# Substitutions in a minibinder against L-aspartate dehydrogenase

The target is L-aspartate dehydrogenase from Gammaproteobacteria.

Target sequence: MKKVMLIGYGAMAQAVIERLPPQVRVEWIVARESHHAAICLQFGQAVTPLTDPLQCGGTPDLVLECASQQAVAQYGEAVLARGWHLAVISTGALADSELEQRLRQAGGKLTLLAGAVAGIDGLAAAKEGGLERVTYQSA

Starting binder sequence: HESEEERERILATQMFPIVLILINRDPLTEEELRKEFRIAVRFGKARGLTQEDLEEATKAIYEQDEVKEMNKRVLAEVLEELQ

Predicted structure:
Amino acid sequence: MKKVMLIGYGAMAQAVIERLPPQVRVEWIVARESHHAAICLQFGQAVTPLTDPLQCGGTPDLVLECASQQAVAQYGEAVLARGWHLAVISTGALADSELEQRLRQAGGKLTLLAGAVAGIDGLAAAKEGGLERVTYQSA
Amino acid sequence: HESEEERERILATQMFPIVLILINRDPLTEEELRKEFRIAVRFGKARGLTQEDLEEATKAIYEQDEVKEMNKRVLAEVLEELQ
């Protein structure tokens, strides 16, 4: 039985929880305090809700980020500095090369999960922000 | 405007690597690896992952993580077995 810490409790975190295989157990969820009552209702005593990953009293086999690019920037280095393994879903955060360098040098292991996430984030930015907006306004 | 099935497949594609990461951390015997990899591959297929999806996710992990050669070989054999 593998013990996982989730960072996040939104729609992405719920989708992850529903799809984890039976050999994986979520033991900690890092979320805003406003979510802790709901976490306790959903999981009882099986999951410890936290507001910060460093409040963990044990050692997670994996820390899984399923919240946002902001959560990666906020918690990623501290998680990795503990020597833990961080798997990141919100990989668009790594477009910041200075952040990526700090995360890869922090001591723990960093794994980027969504092979198409850079394409998804870049496609969304290109369509709604940068390149597409500039082209439209020039015409 | 992705379909619900496409969104489910994308999410499942992210879950299969999580299971691979966890299996690869344990000092398992070859027989134990086969058992764990069969569970993981069948789980991914039950969630709609194709053989290509599983192979791409596996390659993405190997490009980022140091994985023992025995583990790589056994997973390749399981992927072929369950194709």
């Amino acid at each position: 039985m593998k013990k996982v810490m989730l960072i996040g409790y939104g729609a992405m975190a719920q989708a992850v929880i529903e799809r984890l295989p039976p050999q994986v157990r979520v033991e900690w969820i890092v979320a805003r305090e406003s979510h802790h009552a709901a976490i306790c209702l959903q999981f009882g005593q099986a999951v410890t809700p936290l507001t910060d990953p460093l409040q963990c009293g044990g050692t997670p086999d994996l820390v899984l980020e399923c919240a946002s690019q902001q959560a990666v920037a906020q918690y990623g280095e501290a998680v990795l500095a503990r020597g833990w393994h961080l798997a990141v879903i919100s990989t668009g955060a790594l477009a910041d090369s200075e952040l990526e360098q700090r995360l890869r040098q922090a001591g723990g292991k960093l794994t980027l999960l969504a092979g198409a996430v850079a394409g998804i984030d870049g496609l969304a930015a290109a369509k709604e922000g940068g390149l597409e907006r500039v082209t439209y306004q020039s015409a | 405007h992705e379909s619900e099935e496409e969104r489910e497949r994308i999410l499942a594609t992210q879950m299969f690597p999580i299971v691979l990461i966890l299996i690869n951390r344990d000092p398992l015997t070859e027989e134990e690896l086969r058992k764990e990899f069969r569970i993981a591959v069948r789980f991914g297929k039950a969630r709609g992952l194709t053989q290509e999806d599983l192979e791409e996710a596996t390659k993405a992990i190997y490009e980022q993580d140091e994985v023992k050669e025995m583990n790589k070989r056994v997973l390749a054999e399981v992927l072929e077995e369950l194709q």

Every structure and binding effect described here is predicted by computation rather than measured.

1. The binder substitutions L22F and F43K are predicted to weaken binding greatly. In the starting design, L22 on helix 1 sits against target K2, V24, D61 and L62, while F43 on helix 2 covers target R19, L20 and P21. The variant cannot be placed reliably on the target. The larger ring may crowd the first site, and charged lysine may be a poor cover for the second.

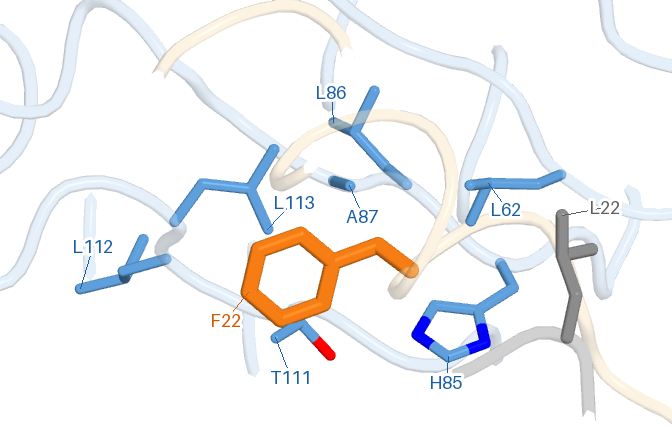
L22F is overlaid on the starting pose, with the old side chain gray, the new one orange and target residues, including L62, H85 and T111, blue. The close-ups each come from a single predicted structure, whose polar contacts are dashed; the text counts only contacts that most of the models share.

2. Pairing M15S with F43L underperforms the starting design by a wide margin in silico. M15 on helix 1 normally rests against target V16 and R19. Serine is short and polar, and leucine lacks the broad face of phenylalanine, so both plausibly remove nonpolar surface around target R19. No dependable binding mode emerges.

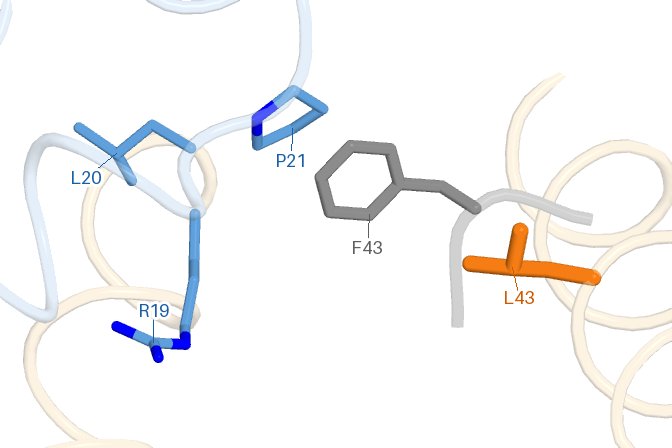
F43L is superimposed on the starting pose beside target R19, L20 and P21.

3. A variant with I18Y and F43L is far inferior by the score. I18 on helix 1 meets target L64 and L113, a hydrophobic patch that may have little room for tyrosine. The variant's placement is uncertain, though, and losing the ring of binder F43 could matter as much.

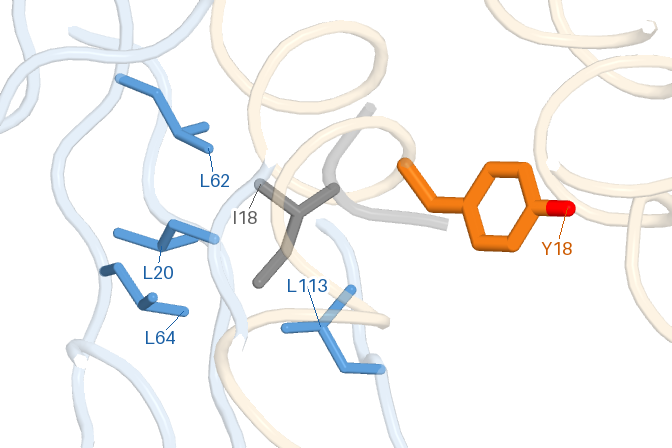
I18Y is laid onto the starting pose among target L20, L62, L64 and L113.

4. Together, E36R and D65G are predicted to be deleterious. E36 on helix 2 hydrogen-bonds to target Q23, and the loop residue D65 forms a salt bridge with target K109 and a hydrogen bond with T111. Reversing one charge and deleting the other side chain probably disrupts these links, although the modelled complex is too uncertain to show it.

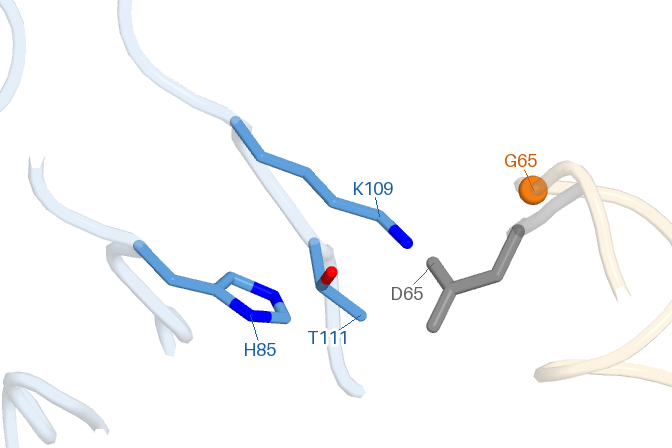
D65G appears with target H85, K109 and T111.

5. Combining I18Q and V19S sharply weakens predicted binding. These helix 1 neighbours make nonpolar contacts, I18 with target L64 and L113 and V19 with target P21. The variant has no trustworthy pose, perhaps because polar groups are costly to bury against side chains that offer no hydrogen bonds.

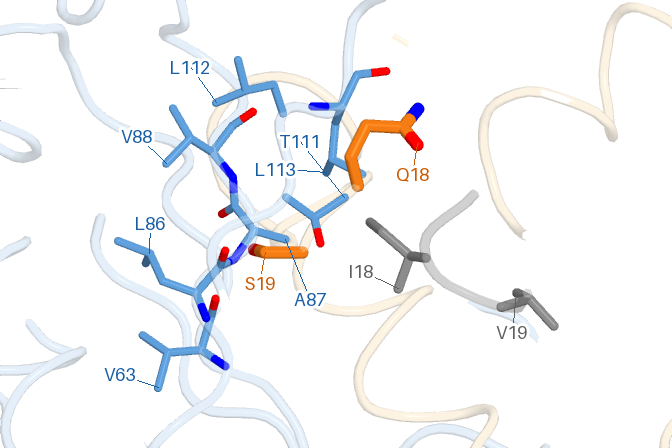
I18Q and V19S are overlaid on the starting pose, with target residues including A87, T111 and L113.

6. With E2L and V19A, the binder strongly outperforms the starting design in silico. Loop position 2 makes no lasting target contact as either residue. A19 keeps valine's contact with target P21, while binder I18 gains target L62 and binder L11 loses target A15. A smaller residue may let helix 1 settle more comfortably, but neither substitution is tested alone. Both carry forward in the new incumbent.

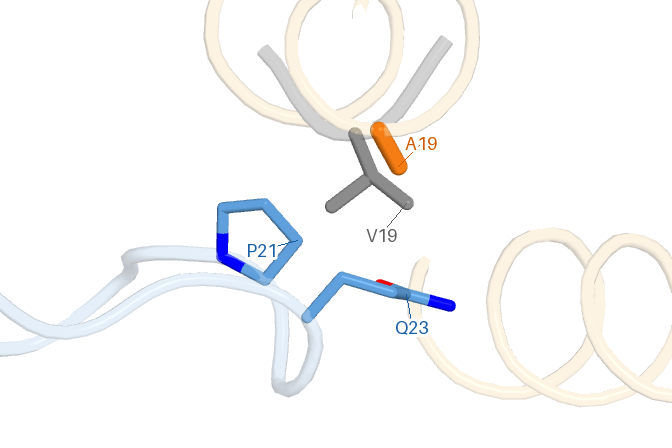
V19A is shown next to target P21 and Q23.

7. Adding Q14M and R47N leaves the variant far inferior to the incumbent by the score. Q14 on helix 1 lies against target G115 and A116 and hydrogen-bonds to the G115 backbone. R47 on helix 2 touches target R19 and bonds to the backbone of target E18. Methionine cannot replace the first bond and asparagine may be too short for the second, though there is no reliable structure to check.

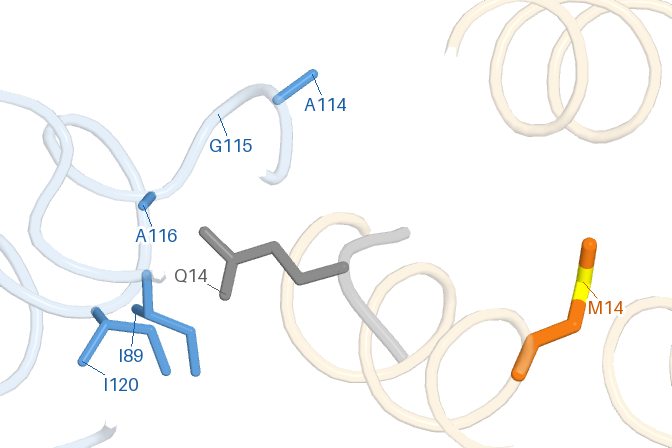
Q14M is superimposed on the incumbent's pose near target I89, A114, G115 and A116.

8. On its own, L11Q is predicted to be highly deleterious. In the incumbent, L11 on helix 1 contacts target R19 and I120. Glutamine touches target A15 and R19 instead, and the binder moves. Since the two side chains are of broadly similar size, the likely problem is a polar amide where nonpolar packing is preferred.

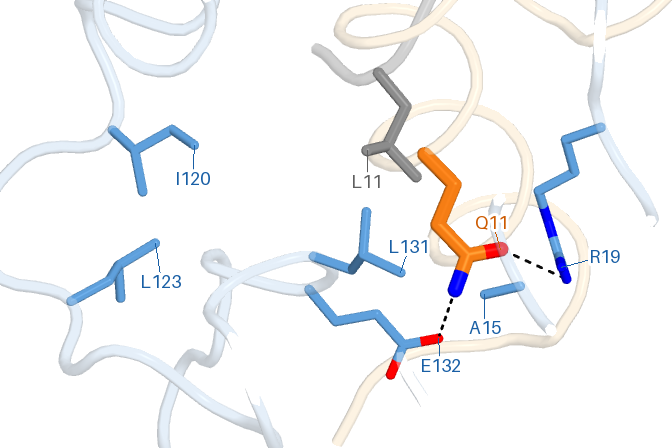
L11Q is drawn with target residues including A15, R19 and I120.

9. The pair I18F and F43K underperforms the incumbent severely in silico. Binder I18 nestles among target P21, L62, L64 and L113, and binder F43 spans target R19 through P22. The variant finds no convincing placement. An aromatic ring may overfill the first site, but lysine at the second could also account for the result.

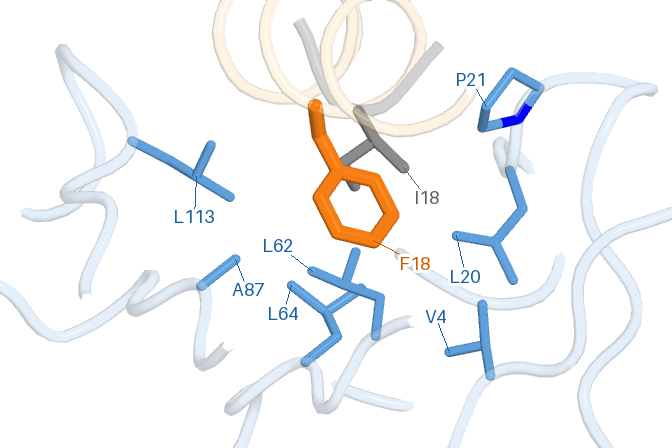
I18F is laid onto the incumbent's pose among target residues including P21, L62, L64 and L113.

10. Introducing I18V and R25K, both on helix 1, is predicted to strengthen binding greatly. V18 keeps target L64 and L113 but gives up P21 and L62. Like arginine, K25 hydrogen-bonds to target H85 and the D61 backbone, but it leans on H85 rather than D61. Binder Q14 now reaches target L113, and binder M15 reaches target P21 and L64. Trimming side chains may let their neighbours fit better, although the credit cannot be divided. This variant becomes the incumbent.

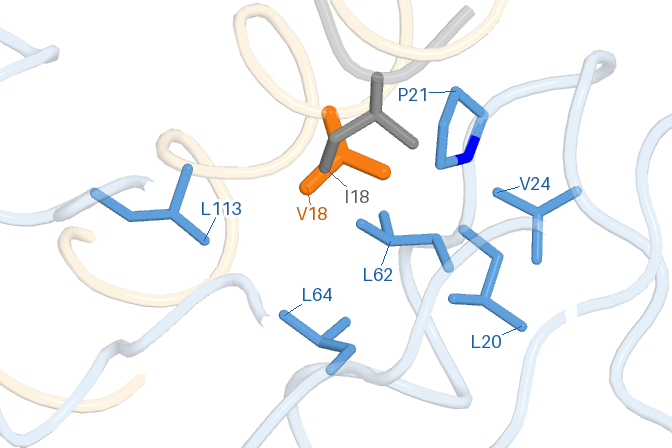
I18V is shown with target residues including P21, L62, L64 and L113.

11. The single substitution P17Q is superior to the incumbent by the score. Proline at this helix 1 position only grazes target L113, whereas glutamine hydrogen-bonds to the backbone of target A114. The binder shifts: its M15 trades target L64 for L20, and its R47 leaves the similarly charged target R19. The new bond, reduced repulsion and the removal of a proline from a helix could all contribute. Q17 is carried forward.

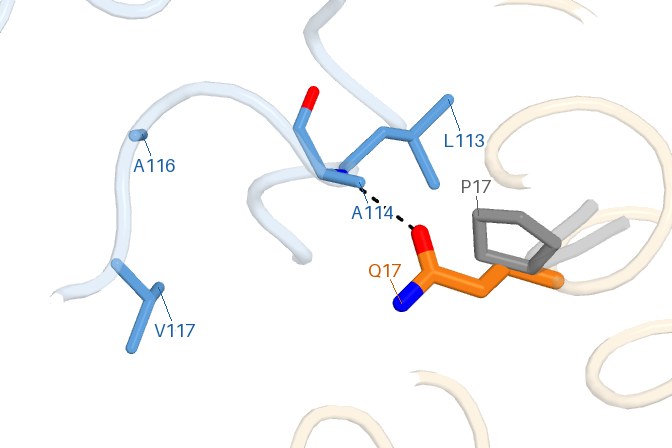
P17Q appears beside target L113, A114, A116 and V117.

12. Q14R with K25R is predicted to be neutral. R14 preserves glutamine's packing against target I89 and L113 and its bond to the A114 backbone. R25 retains the bond to the backbone of target D61 but loses target H85. Elsewhere, binder E8 gains packing against target R19, while binder L11 and L22 lose target V16 and V24, respectively. The contacts do not clearly explain why these losses cost so little. The incumbent stays.

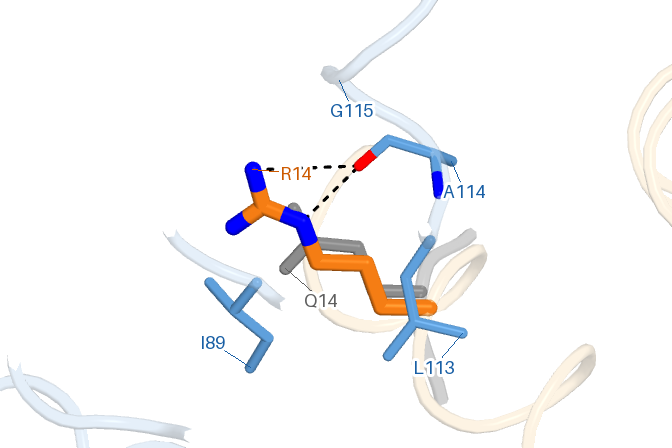
Q14R is drawn with target I89, L113, A114 and G115.

13. A variant carrying T50S and D65I roughly ties the incumbent in silico and is not kept. Loop position 50 has no persistent target contact before or after. I65 loses aspartate's hydrogen bond to target T111 and merely brushes that residue and H85. Binder V18 gains target L113, while binder K25 and R47 approach the like charges of target K109 and R19. These changes may offset one another.

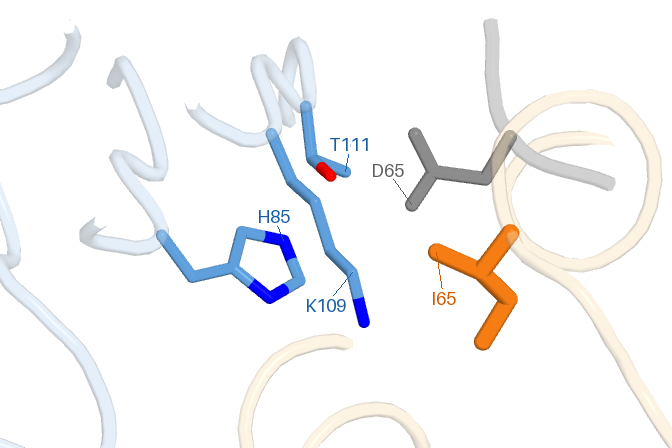
D65I is shown near target H85, K109 and T111.

14. When D65I is paired with R9K, predicted binding is essentially unchanged. Position 9 on helix 1 does not consistently engage the target as either residue. Again the bond to target T111 disappears and binder K25 nears target K109. The two D65I variants suggest that this bond is dispensable in the incumbent, which remains in place.

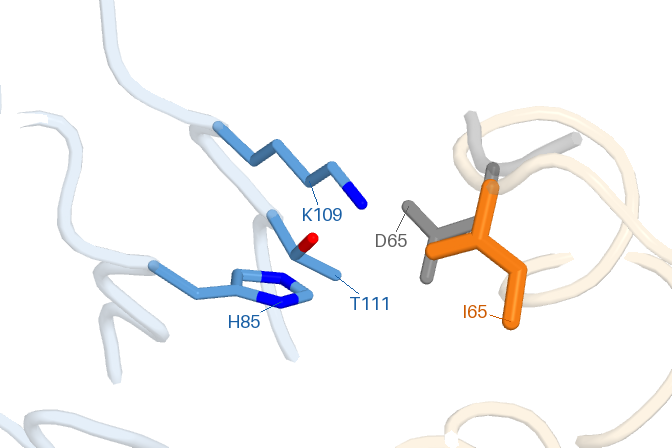
Target H85, K109 and T111 are drawn around this variant's D65I.

15. L11F plus Q14I comes out about level with the incumbent by the score. F11 keeps target A15, V16 and R19 and adds M12. I14 retains target I89 but loses L113 and A114, including the backbone bond. As the pose adjusts, binder M15 regains target L64, binder F43 loses target P22, and binder R47 returns to the positive target R19. Gains may balance losses, and neither substitution is adopted.

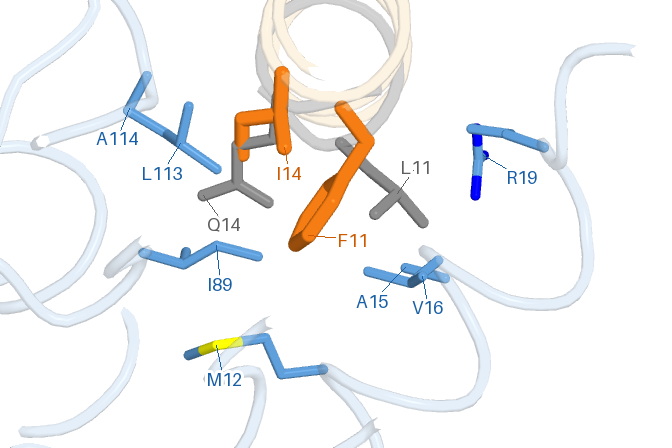
L11F and Q14I appear with target M12, A15, V16, R19, I89, L113 and A114.

16. The combination of K25M and D53T is predicted to be neutral. M25 gives up lysine's hydrogen bonds but lies against target D61, L62 and H85, while position 53 on helix 3 forms no stable target contact either way. The binder repositions, and its M15 loses target R19. Packing by a long side chain may compensate for the missing bonds. The incumbent is retained.

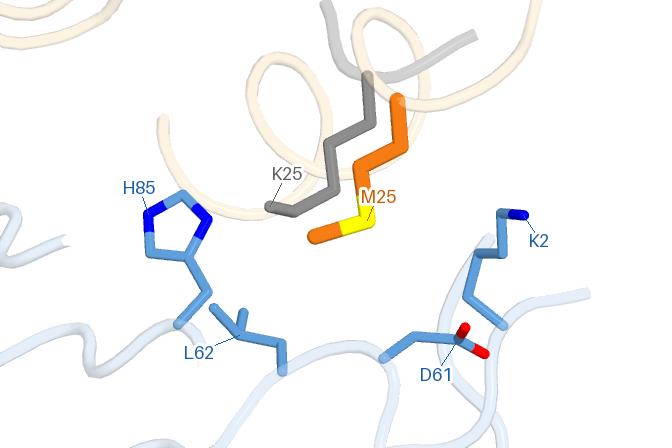
K25M is shown with target K2, D61, L62 and H85.

The best design overall is variant 11, which carries E2L, P17Q, I18V, V19A and R25K. It far outperforms the start in silico, and its interface is modelled with confidence.

Final sequence: HLSEEERERILATQMFQVALILINKDPLTEEELRKEFRIAVRFGKARGLTQEDLEEATKAIYEQDEVKEMNKRVLAEVLEELQ

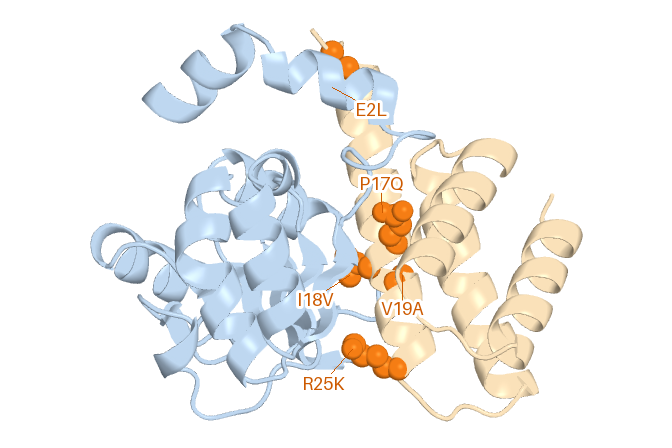
The final complex shows the target in pale blue and the binder in pale orange, with side chains that differ from the start as orange spheres.

For this target, the predictions favor a binder whose helix 1 presents a closely fitted nonpolar face. Binder L11 and M15 cover the target helix around V16 and R19, while binder V18, I21 and L22 meet the target strands around L62, L64 and T111. Position 11 appears to need a hydrophobic residue. Compact side chains, valine at 18 and alanine at 19, accompany the largest gains, though each arrives with a second substitution. From helix 2, binder F43 lays an aromatic ring across target R19 through P22.

Around that core, the predictions favor side chains that can hydrogen-bond to the backbone of target A114: glutamine rather than proline at binder position 17, and glutamine or arginine at 14, although isoleucine there is tolerated alongside L11F. Binder position 25 accepts the long side chains of lysine, arginine or methionine near target D61, and position 65 seems able to spare its hydrogen bond.

The clearest thing to avoid is polar glutamine at binder position 11. On the less direct evidence of paired substitutions, the predictions also disfavor aromatic or polar residues at 18, serine at 15 or 19, phenylalanine at 22, and leucine or lysine in place of F43.